# Mutating a nanobody against a DsrE family protein

The nanobody covers a mostly helical surface of a DsrE family protein from Campylobacterales, where hydrophobic side chains lie among charged ones and adjoining loops. All structures and binding effects here are computed, not measured, and may be mistaken.

Target: MKKENLLIVISTDNVDSIMKFPLLYGGVSIPRGYWKRVHIMFWGASIEVAKNNIKVQEKVQLMQKDGVEFSSCIVCAQEYNTVEVFENIGISCNHTGELLNEALQNDTVWATLTV

Starting nanobody: QVQLVESGGGSVQAGGSLRLSCAASGRTSSIYGIAWFRQAPGKERENVAVIYFRTDSTYYAESVKGRFTISRDNAKNTVYLQMNSLKPEDTAVYYCAAKVDDPDSDDPFSLYWYWGQGTQVTVSS

The two are predicted to dock like this:
Amino acid sequence: MKKENLLIVISTDNVDSIMKFPLLYGGVSIPRGYWKRVHIMFWGASIEVAKNNIKVQEKVQLMQKDGVEFSSCIVCAQEYNTVEVFENIGISCNHTGELLNEALQNDTVWATLTV
Amino acid sequence: QVQLVESGGGSVQAGGSLRLSCAASGRTSSIYGIAWFRQAPGKERENVAVIYFRTDSTYYAESVKGRFTISRDNAKNTVYLQMNSLKPEDTAVYYCAAKVDDPDSDDPFSLYWYWGQGTQVTVSS
Repeated sequence: MKKENLLIVISTDNVDSIMKFPLLYGGVSIPRGYWKRVHIMFWGASIEVAKNNIKVQEKVQLMQKDGVEFSSCIVCAQEYNTVEVFENIGISCNHTGELLNEALQNDTVWATLTV
Repeated sequence: QVQLVESGGGSVQAGGSLRLSCAASGRTSSIYGIAWFRQAPGKERENVAVIYFRTDSTYYAESVKGRFTISRDNAKNTVYLQMNSLKPEDTAVYYCAAKVDDPDSDDPFSLYWYWGQGTQVTVSS
């Protein structure tokens, strides 16, 4: 059975890496039908990039209109003072470890990538 | 070469309904999805609703959720926007747009909106 859901975890602070793969590939995945569900998480150092980089924020907002979901680890987001910024641009701040664990343990439904 | 023709616009009283149609012709197999955008005078163009054909993904702007429904008739290559409970602030030119691969982009995963001509919707108090 073909995996239908894609989880991408972004932990790098390299803007070019973020833009050139997870936000690029994730951005075509729903329109082209590669994945039924795409979820992208900001963890660790990537949270500061998403807080401060307008190009990243604009791309996130465009991708959400294509059906891509975004979230961030709430503990990390609180440490970087990003919760309000993220909620305003549609990045859900929650305990993302539960979804991460679900995706890692259910490899018949989820494919997972880390950047 | 894709051609998009909007129809169904017009004038209606607040609380009324309209149904817009977006008929696609030409290379319709290259279309991943259809969106409706709107632009009121002096305002930026706003994405109102999207439907993607291969994923059944839909999007609605918060201002229209529960009132507007996007749908597709595959046999006729037509996408509809059913607009219920219309308000004066819904007054705008409504455009359909087709999402296609961008042939001029360096990025192999770049997509592009191809625009229709627009149809006027006017909602009076």

Numbering runs sequentially along each chain, without an antibody scheme. Each variant mutates the incumbent, the best binder so far, and is compared with it.

## p.Tyr52Leu

In CDR2, Tyr52 rests against target Pro31 and Asp66, hydrogen-bonding to the latter. Introducing p.Tyr52Leu greatly decreases predicted affinity. No reliable pose emerges, perhaps because leucine lacks both the ring and the hydroxyl.

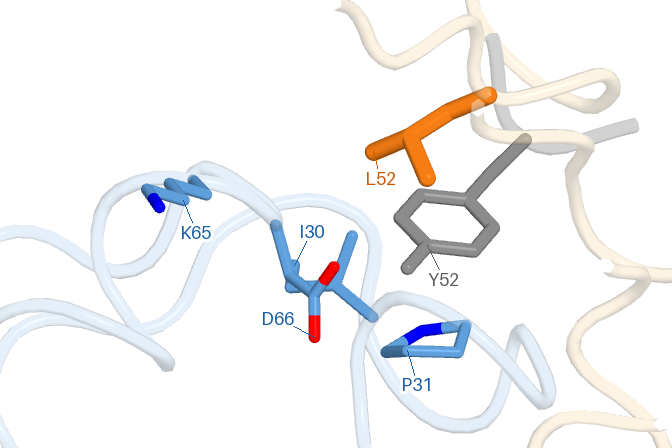
The p.Tyr52Leu site, with the old side chain gray, the new one orange and target Ile30, Pro31, Lys65 and Asp66 blue. These views use one predicted model apiece and draw its polar contacts as dashes; the discussion ignores those that don't recur across predictions.

## p.Tyr112Lys

Tyr112, in CDR3, makes no lasting contact with the target. Introduce p.Tyr112Lys and what you get is an improvement in predicted binding, making this the incumbent. Lysine makes no lasting contact either, so the interface offers no explanation.

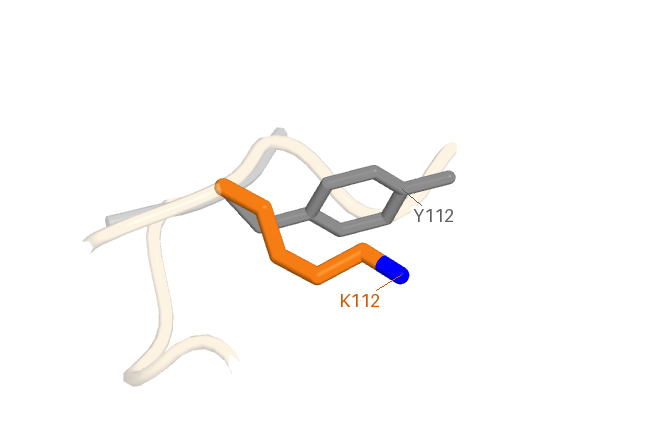
The p.Tyr112Lys site, with no target residue near enough to draw.

## p.Thr55Tyr and p.Lys99Arg

Thr55 (CDR2) touches target Ile30 and hydrogen-bonds to its backbone, while Lys99 (CDR3) forms a salt bridge with target Asp66. Carrying both mutations, the binder forms a stronger predicted interaction and becomes the incumbent.

Arg99 keeps the bridge, Tyr55 reaches target Trp35 and Lys36, and Tyr52 gains target Ile30. The added packing may outweigh the hydrogen bonds lost from binder positions 54, 55 and 57, though neither mutation can be credited alone.

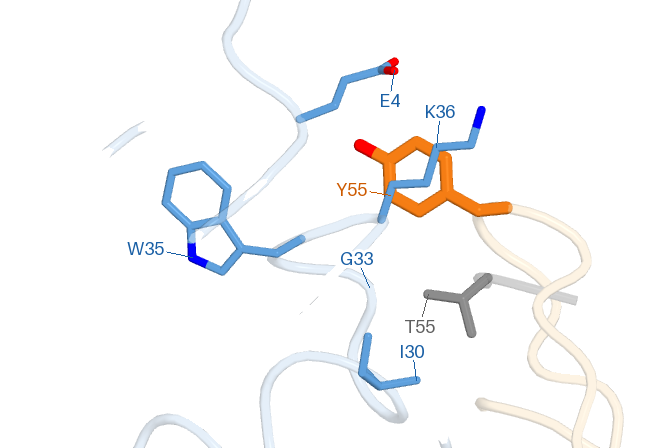
The p.Thr55Tyr site with target Glu4, Ile30, Gly33, Trp35 and Lys36.

## p.Ser110Phe

Ser110, in CDR3, only grazes target Arg32. With p.Ser110Phe, predicted binding is essentially unaffected, and the incumbent stays. The ring meets target Leu24, but binder Pro108 loses its backbone hydrogen bond to target Arg32 and Leu111 leaves target Val28, so gains and losses may cancel.

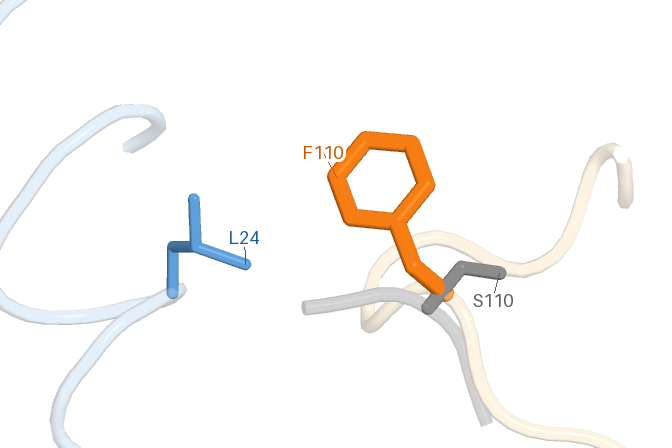
The p.Ser110Phe site with target Leu24.

## p.Tyr32Asp and p.Ser110Thr

Tyr32, in CDR1, lies against target Pro31 and Arg32, and Ser110 skims that arginine. Introducing these mutations sharply decreases predicted affinity. The complex has no dependable pose. Losing the aromatic ring is a plausible cause, although it is not tested alone.

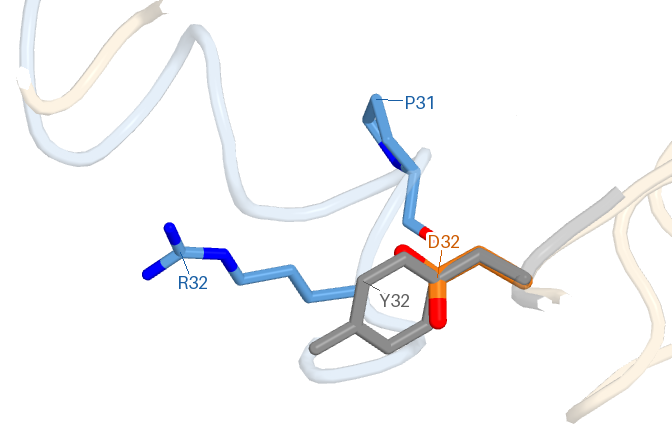
The p.Tyr32Asp site with target Pro31 and Arg32.

## p.Tyr32Glu and p.Tyr55Trp

Tyr32 covers target Pro31 and Arg32, and Tyr55 covers target Trp35 and Lys36. Replace both and the result is a steep decline in predicted binding. Trp55 adds target Glu4 and a hydrogen bond to the Gly33 backbone, but Glu32 retains only target Arg32. Uncovering the proline may cost more than tryptophan recovers.

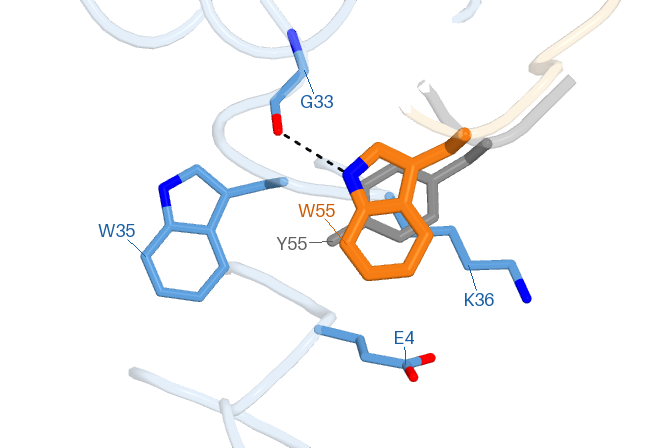
The p.Tyr55Trp site with target Glu4, Gly33, Trp35 and Lys36.

## p.Tyr52Lys and p.Arg54Leu

Tyr52 contacts target Ile30, Pro31 and Asp66, while Arg54 (CDR2) touches target Gly33 near the like-charged Lys2. The double mutant's predicted interaction is far weaker than the incumbent's. No credible pose is found. Lysine could in principle pair with the aspartate, but probably cannot replace the ring's packing.

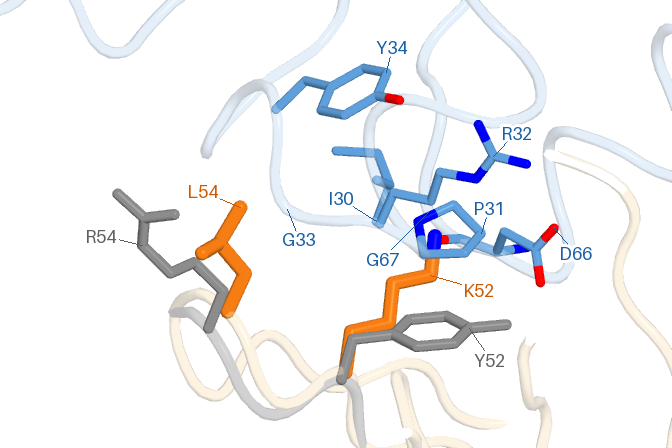
The p.Tyr52Lys and p.Arg54Leu variant laid onto the incumbent's pose, with target Ile30 to Tyr34, Asp66 and Gly67.

## p.Tyr52Ile and p.Phe109Tyr

Tyr52 bridges target Ile30, Pro31 and Asp66, and Phe109 (CDR3) sits on target Leu24 and Val28. With this pair, predicted binding suffers. Tyr109 preserves both contacts, whereas Ile52 keeps only Pro31, which points to position 52 as the likelier cause.

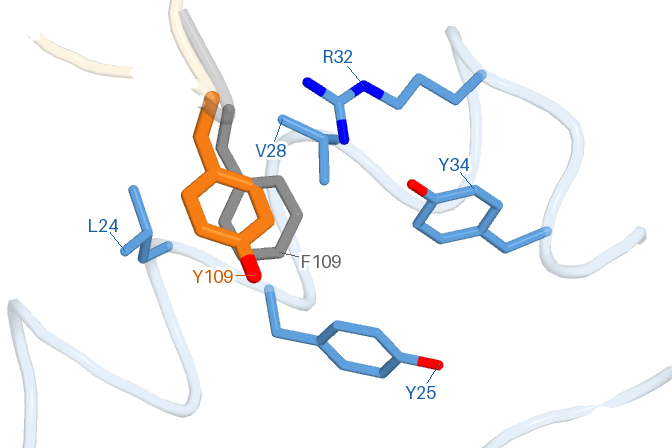
The p.Phe109Tyr site with target Leu24, Tyr25, Val28, Arg32 and Tyr34.

## p.Tyr32Trp and p.Arg99Lys

Tyr32 meets target Pro31 and Arg32, and Arg99 pairs with target Asp66. Introducing both mutations greatly lowers predicted affinity. Trp32 misses the proline and Lys99 hardly reaches the aspartate. Even these conservative exchanges seem to disturb the fit, though their shares cannot be separated.

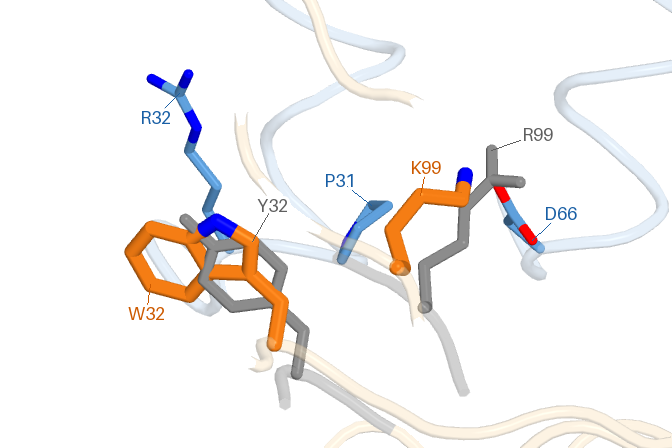
The p.Tyr32Trp and p.Arg99Lys sites with target Pro31, Arg32 and Asp66.

## p.Tyr52Glu and p.Asp101Gly

Tyr52 hydrogen-bonds to target Asp66, and Asp101 (CDR3) forms a salt bridge with target Arg32. Make both changes and you get a large decline in predicted binding. The pose is unresolved. Glutamate may repel Asp66, and glycine has no charge to offer Arg32.

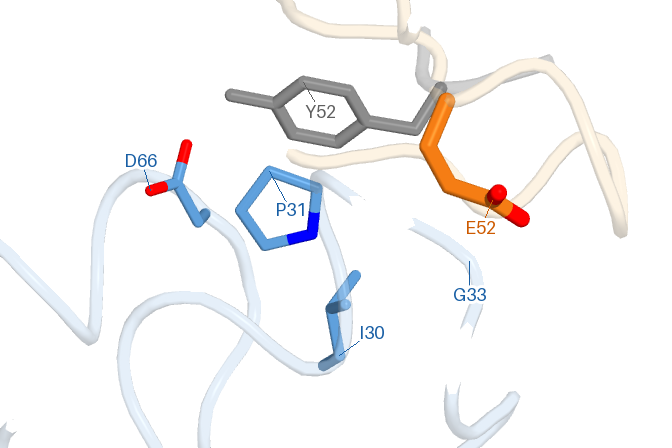
The p.Tyr52Glu site with target Ile30, Pro31, Gly33 and Asp66.

## p.Tyr32Leu and p.Leu111Tyr

Tyr32 touches target Pro31 and Arg32, and Leu111 (CDR3) touches target Val28 and Pro31. Carrying these mutations, the binder forms a weaker predicted interaction. Leu32 holds only the proline, while Tyr111 keeps its contacts and adds target Arg32. That addition apparently does not substitute for one ring spanning both residues from position 32.

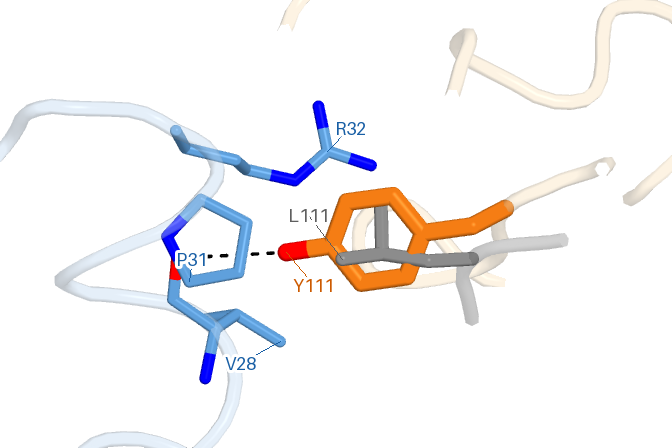
The p.Leu111Tyr site with target Val28, Pro31 and Arg32.

## p.Tyr55Arg and p.Ser110Arg

Tyr55 lies on target Trp35 and Lys36, and Ser110 brushes target Arg32. With two arginines in their place, predicted binding suffers. Arg55 keeps those contacts and hydrogen-bonds to the target backbone at Gly33 and Tyr34. Arg110 finds no stable partner, and binder Pro108 and Leu111 lose their holds on target Arg32 and Val28. Added positive charge near target Lys36 and Arg32 may contribute.

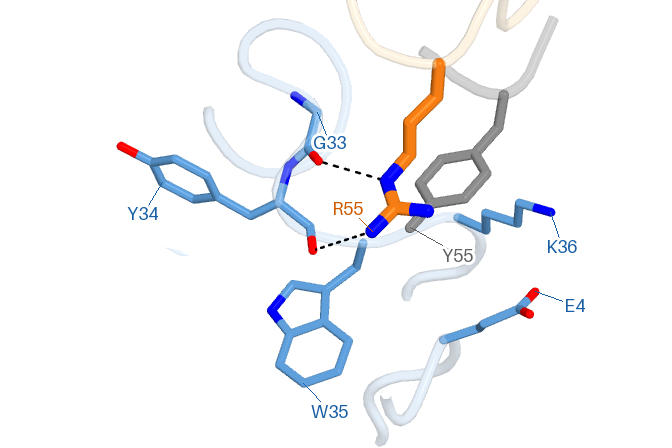
The p.Tyr55Arg site with target Glu4 and Gly33 to Lys36.

## p.Ser57Ala and p.Tyr59Asp

In CDR2, Ser57 grazes target Ile30 and Lys36, and Tyr59 rests on target Gln64 and Lys65. Introducing this pair markedly decreases predicted affinity. Ala57 scarcely meets Ile30, and Asp59 only skims target Gln64 to Gly67, suggesting that a short acid cannot replace the ring's broad surface.

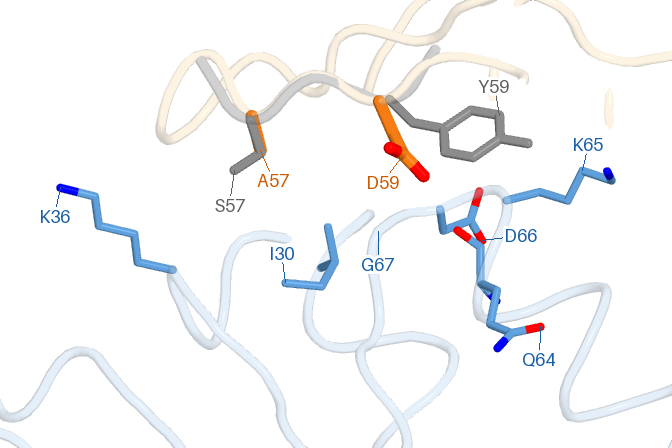
The p.Tyr59Asp and p.Ser57Ala sites with target Ile30, Lys36 and Gln64 to Gly67.

## p.Tyr59Glu and p.Asp101Trp

Tyr59 covers target Gln64 and Lys65, and Asp101 pairs with target Arg32. Mutate both and the result is a severe decline in predicted binding. Glu59 contacts target Lys65, Asp66 and Gly67, while Trp101 hardly touches Arg32. The lost salt bridge and the neighbouring acids could each be responsible.

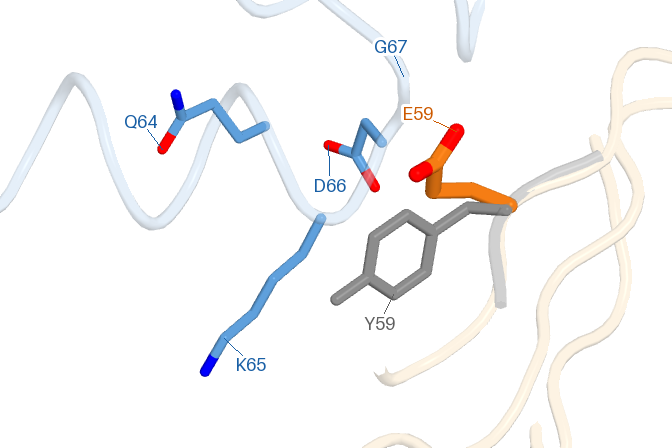
The p.Tyr59Glu site with target Gln64 to Gly67.

## p.Arg54Leu

Arg54 touches target Gly33, with its charge close to target Lys2. Carrying p.Arg54Leu alone, the binder forms a weaker predicted interaction. Leucine keeps Gly33 and removes the like-charge pairing, but binder Tyr55 slips off target Trp35. The arginine may help position its neighbour.

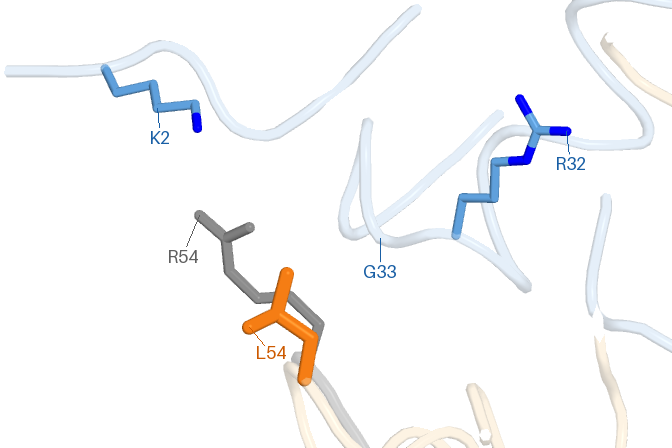
The p.Arg54Leu site with target Lys2, Arg32 and Gly33.

## p.Arg99Tyr

Arg99 forms a salt bridge with target Asp66. With p.Arg99Tyr, predicted binding suffers heavily. Tyrosine settles against target Pro31 instead, which appears poor compensation for the charge pair.

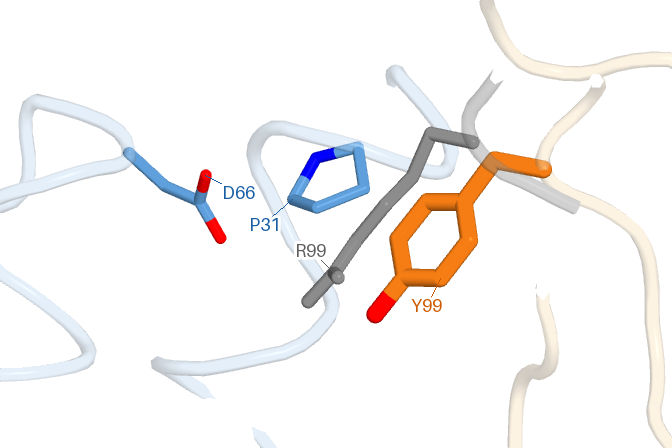
The p.Arg99Tyr site with target Pro31 and Asp66.

## p.Ser57Val and p.Asp107Arg

Ser57 lightly touches target Ile30 and Lys36, as Asp107 (CDR3) does target Leu24. Introducing both mutations increases predicted affinity, and this variant becomes the incumbent.

Val57 packs against Ile30 and binder Phe109 regains target Tyr25, although Pro108 loses its hydrogen bond. Arg107 has no persistent partner. Valine's hydrophobic contact is an attractive explanation, but no variant isolates it.

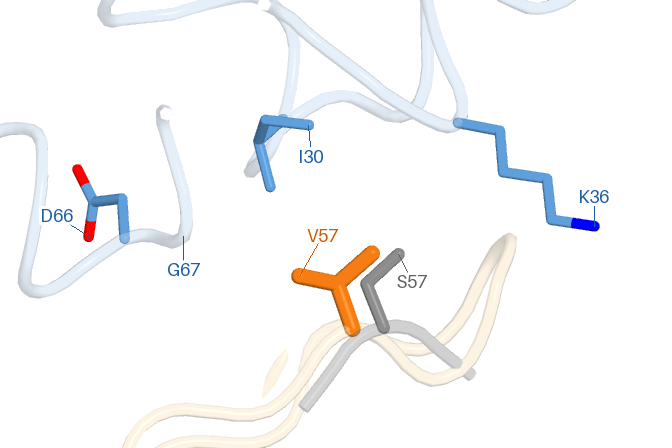
The p.Ser57Val site with target Ile30, Lys36, Asp66 and Gly67.

## p.Tyr52Ile

Tyr52 still contacts target Ile30 and Pro31 and hydrogen-bonds to Asp66. Introduce p.Tyr52Ile alone and you get a large decline in predicted binding. Isoleucine keeps the hydrophobic partners but loses Asp66, while binder Tyr32, Val57 and Tyr59 lose target Pro31, Ile30 and Lys65, respectively. The tyrosine seems to organise the surrounding interface.

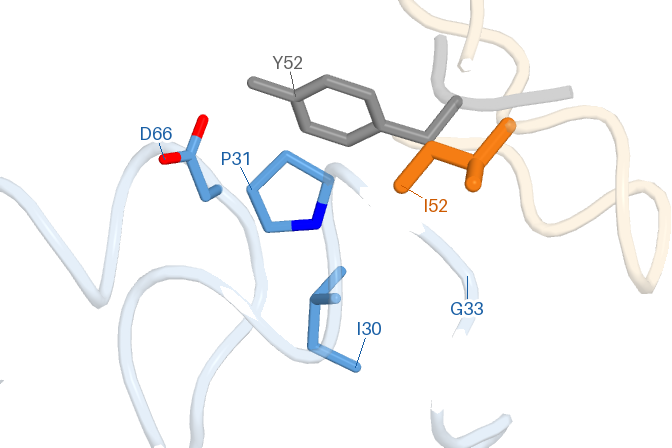
The p.Tyr52Ile site with target Ile30, Pro31, Gly33 and Asp66.

## p.Tyr52Trp and p.Tyr55Asp

Tyr52 engages target Ile30, Pro31 and Asp66, and Tyr55 engages target Trp35 and Lys36. Carrying both mutations, the binder forms a much weaker predicted interaction. No trustworthy pose results. Tryptophan may be too bulky for its site, and aspartate too small and polar for its own.

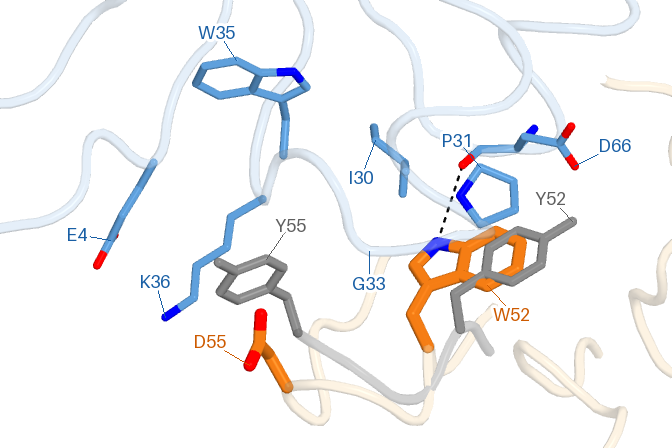
The p.Tyr52Trp and p.Tyr55Asp sites with target Glu4, Ile30, Pro31, Gly33, Trp35, Lys36 and Asp66.

## The resulting design

The best design carries p.Thr55Tyr, p.Ser57Val, p.Lys99Arg, p.Asp107Arg and p.Tyr112Lys. It is predicted to bind far better than the starting nanobody, with moderate confidence in the modelled interface.

Final nanobody: QVQLVESGGGSVQAGGSLRLSCAASGRTSSIYGIAWFRQAPGKERENVAVIYFRYDVTYYAESVKGRFTISRDNAKNTVYLQMNSLKPEDTAVYYCAARVDDPDSDRPFSLKWYWGQGTQVTVSS

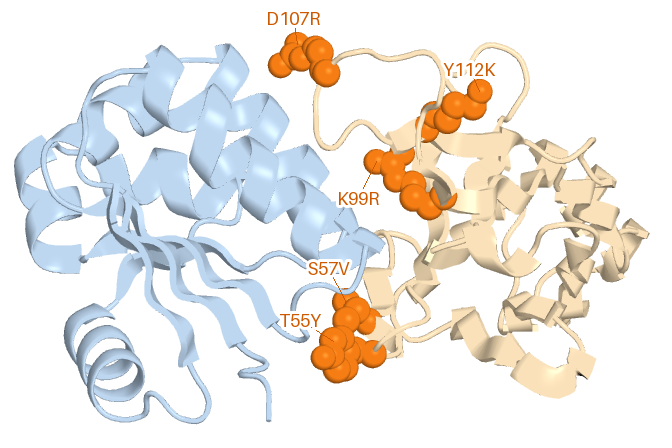
The final complex, with the target pale blue, the binder pale orange and side chains that differ from the start as orange spheres.

## What the target asks of a binder

The predictions favor tyrosines around target Pro31. Binder Tyr52 combines packing there and on Ile30 with a hydrogen bond to Asp66, and Tyr32 spans target Pro31 and Arg32. Every variant replacing either fares worse, though position 32 is never changed alone.

Further out, they favor Tyr55 on target Trp35 and Lys36, Val57 on Ile30, Tyr59 on Gln64 and Lys65, and hydrophobic Phe109 and Leu111 over Leu24, Tyr25, Val28 and Pro31. Much of this evidence comes from paired mutations or unchanged contacts.

Among charged binder residues, they favor keeping Asp101 opposite target Arg32, Arg54 beside Gly33, and Arg99, although its bridge to Asp66 is not among the final model's contacts. Lys112 helps and Arg107 accompanies a gain, both without steady target contact.

The changes to avoid, on these predictions, are acids in place of the interface tyrosines, aliphatic side chains at position 52, and loss of charge at 99 or 101. Extra bulk at 110 brings no predicted benefit.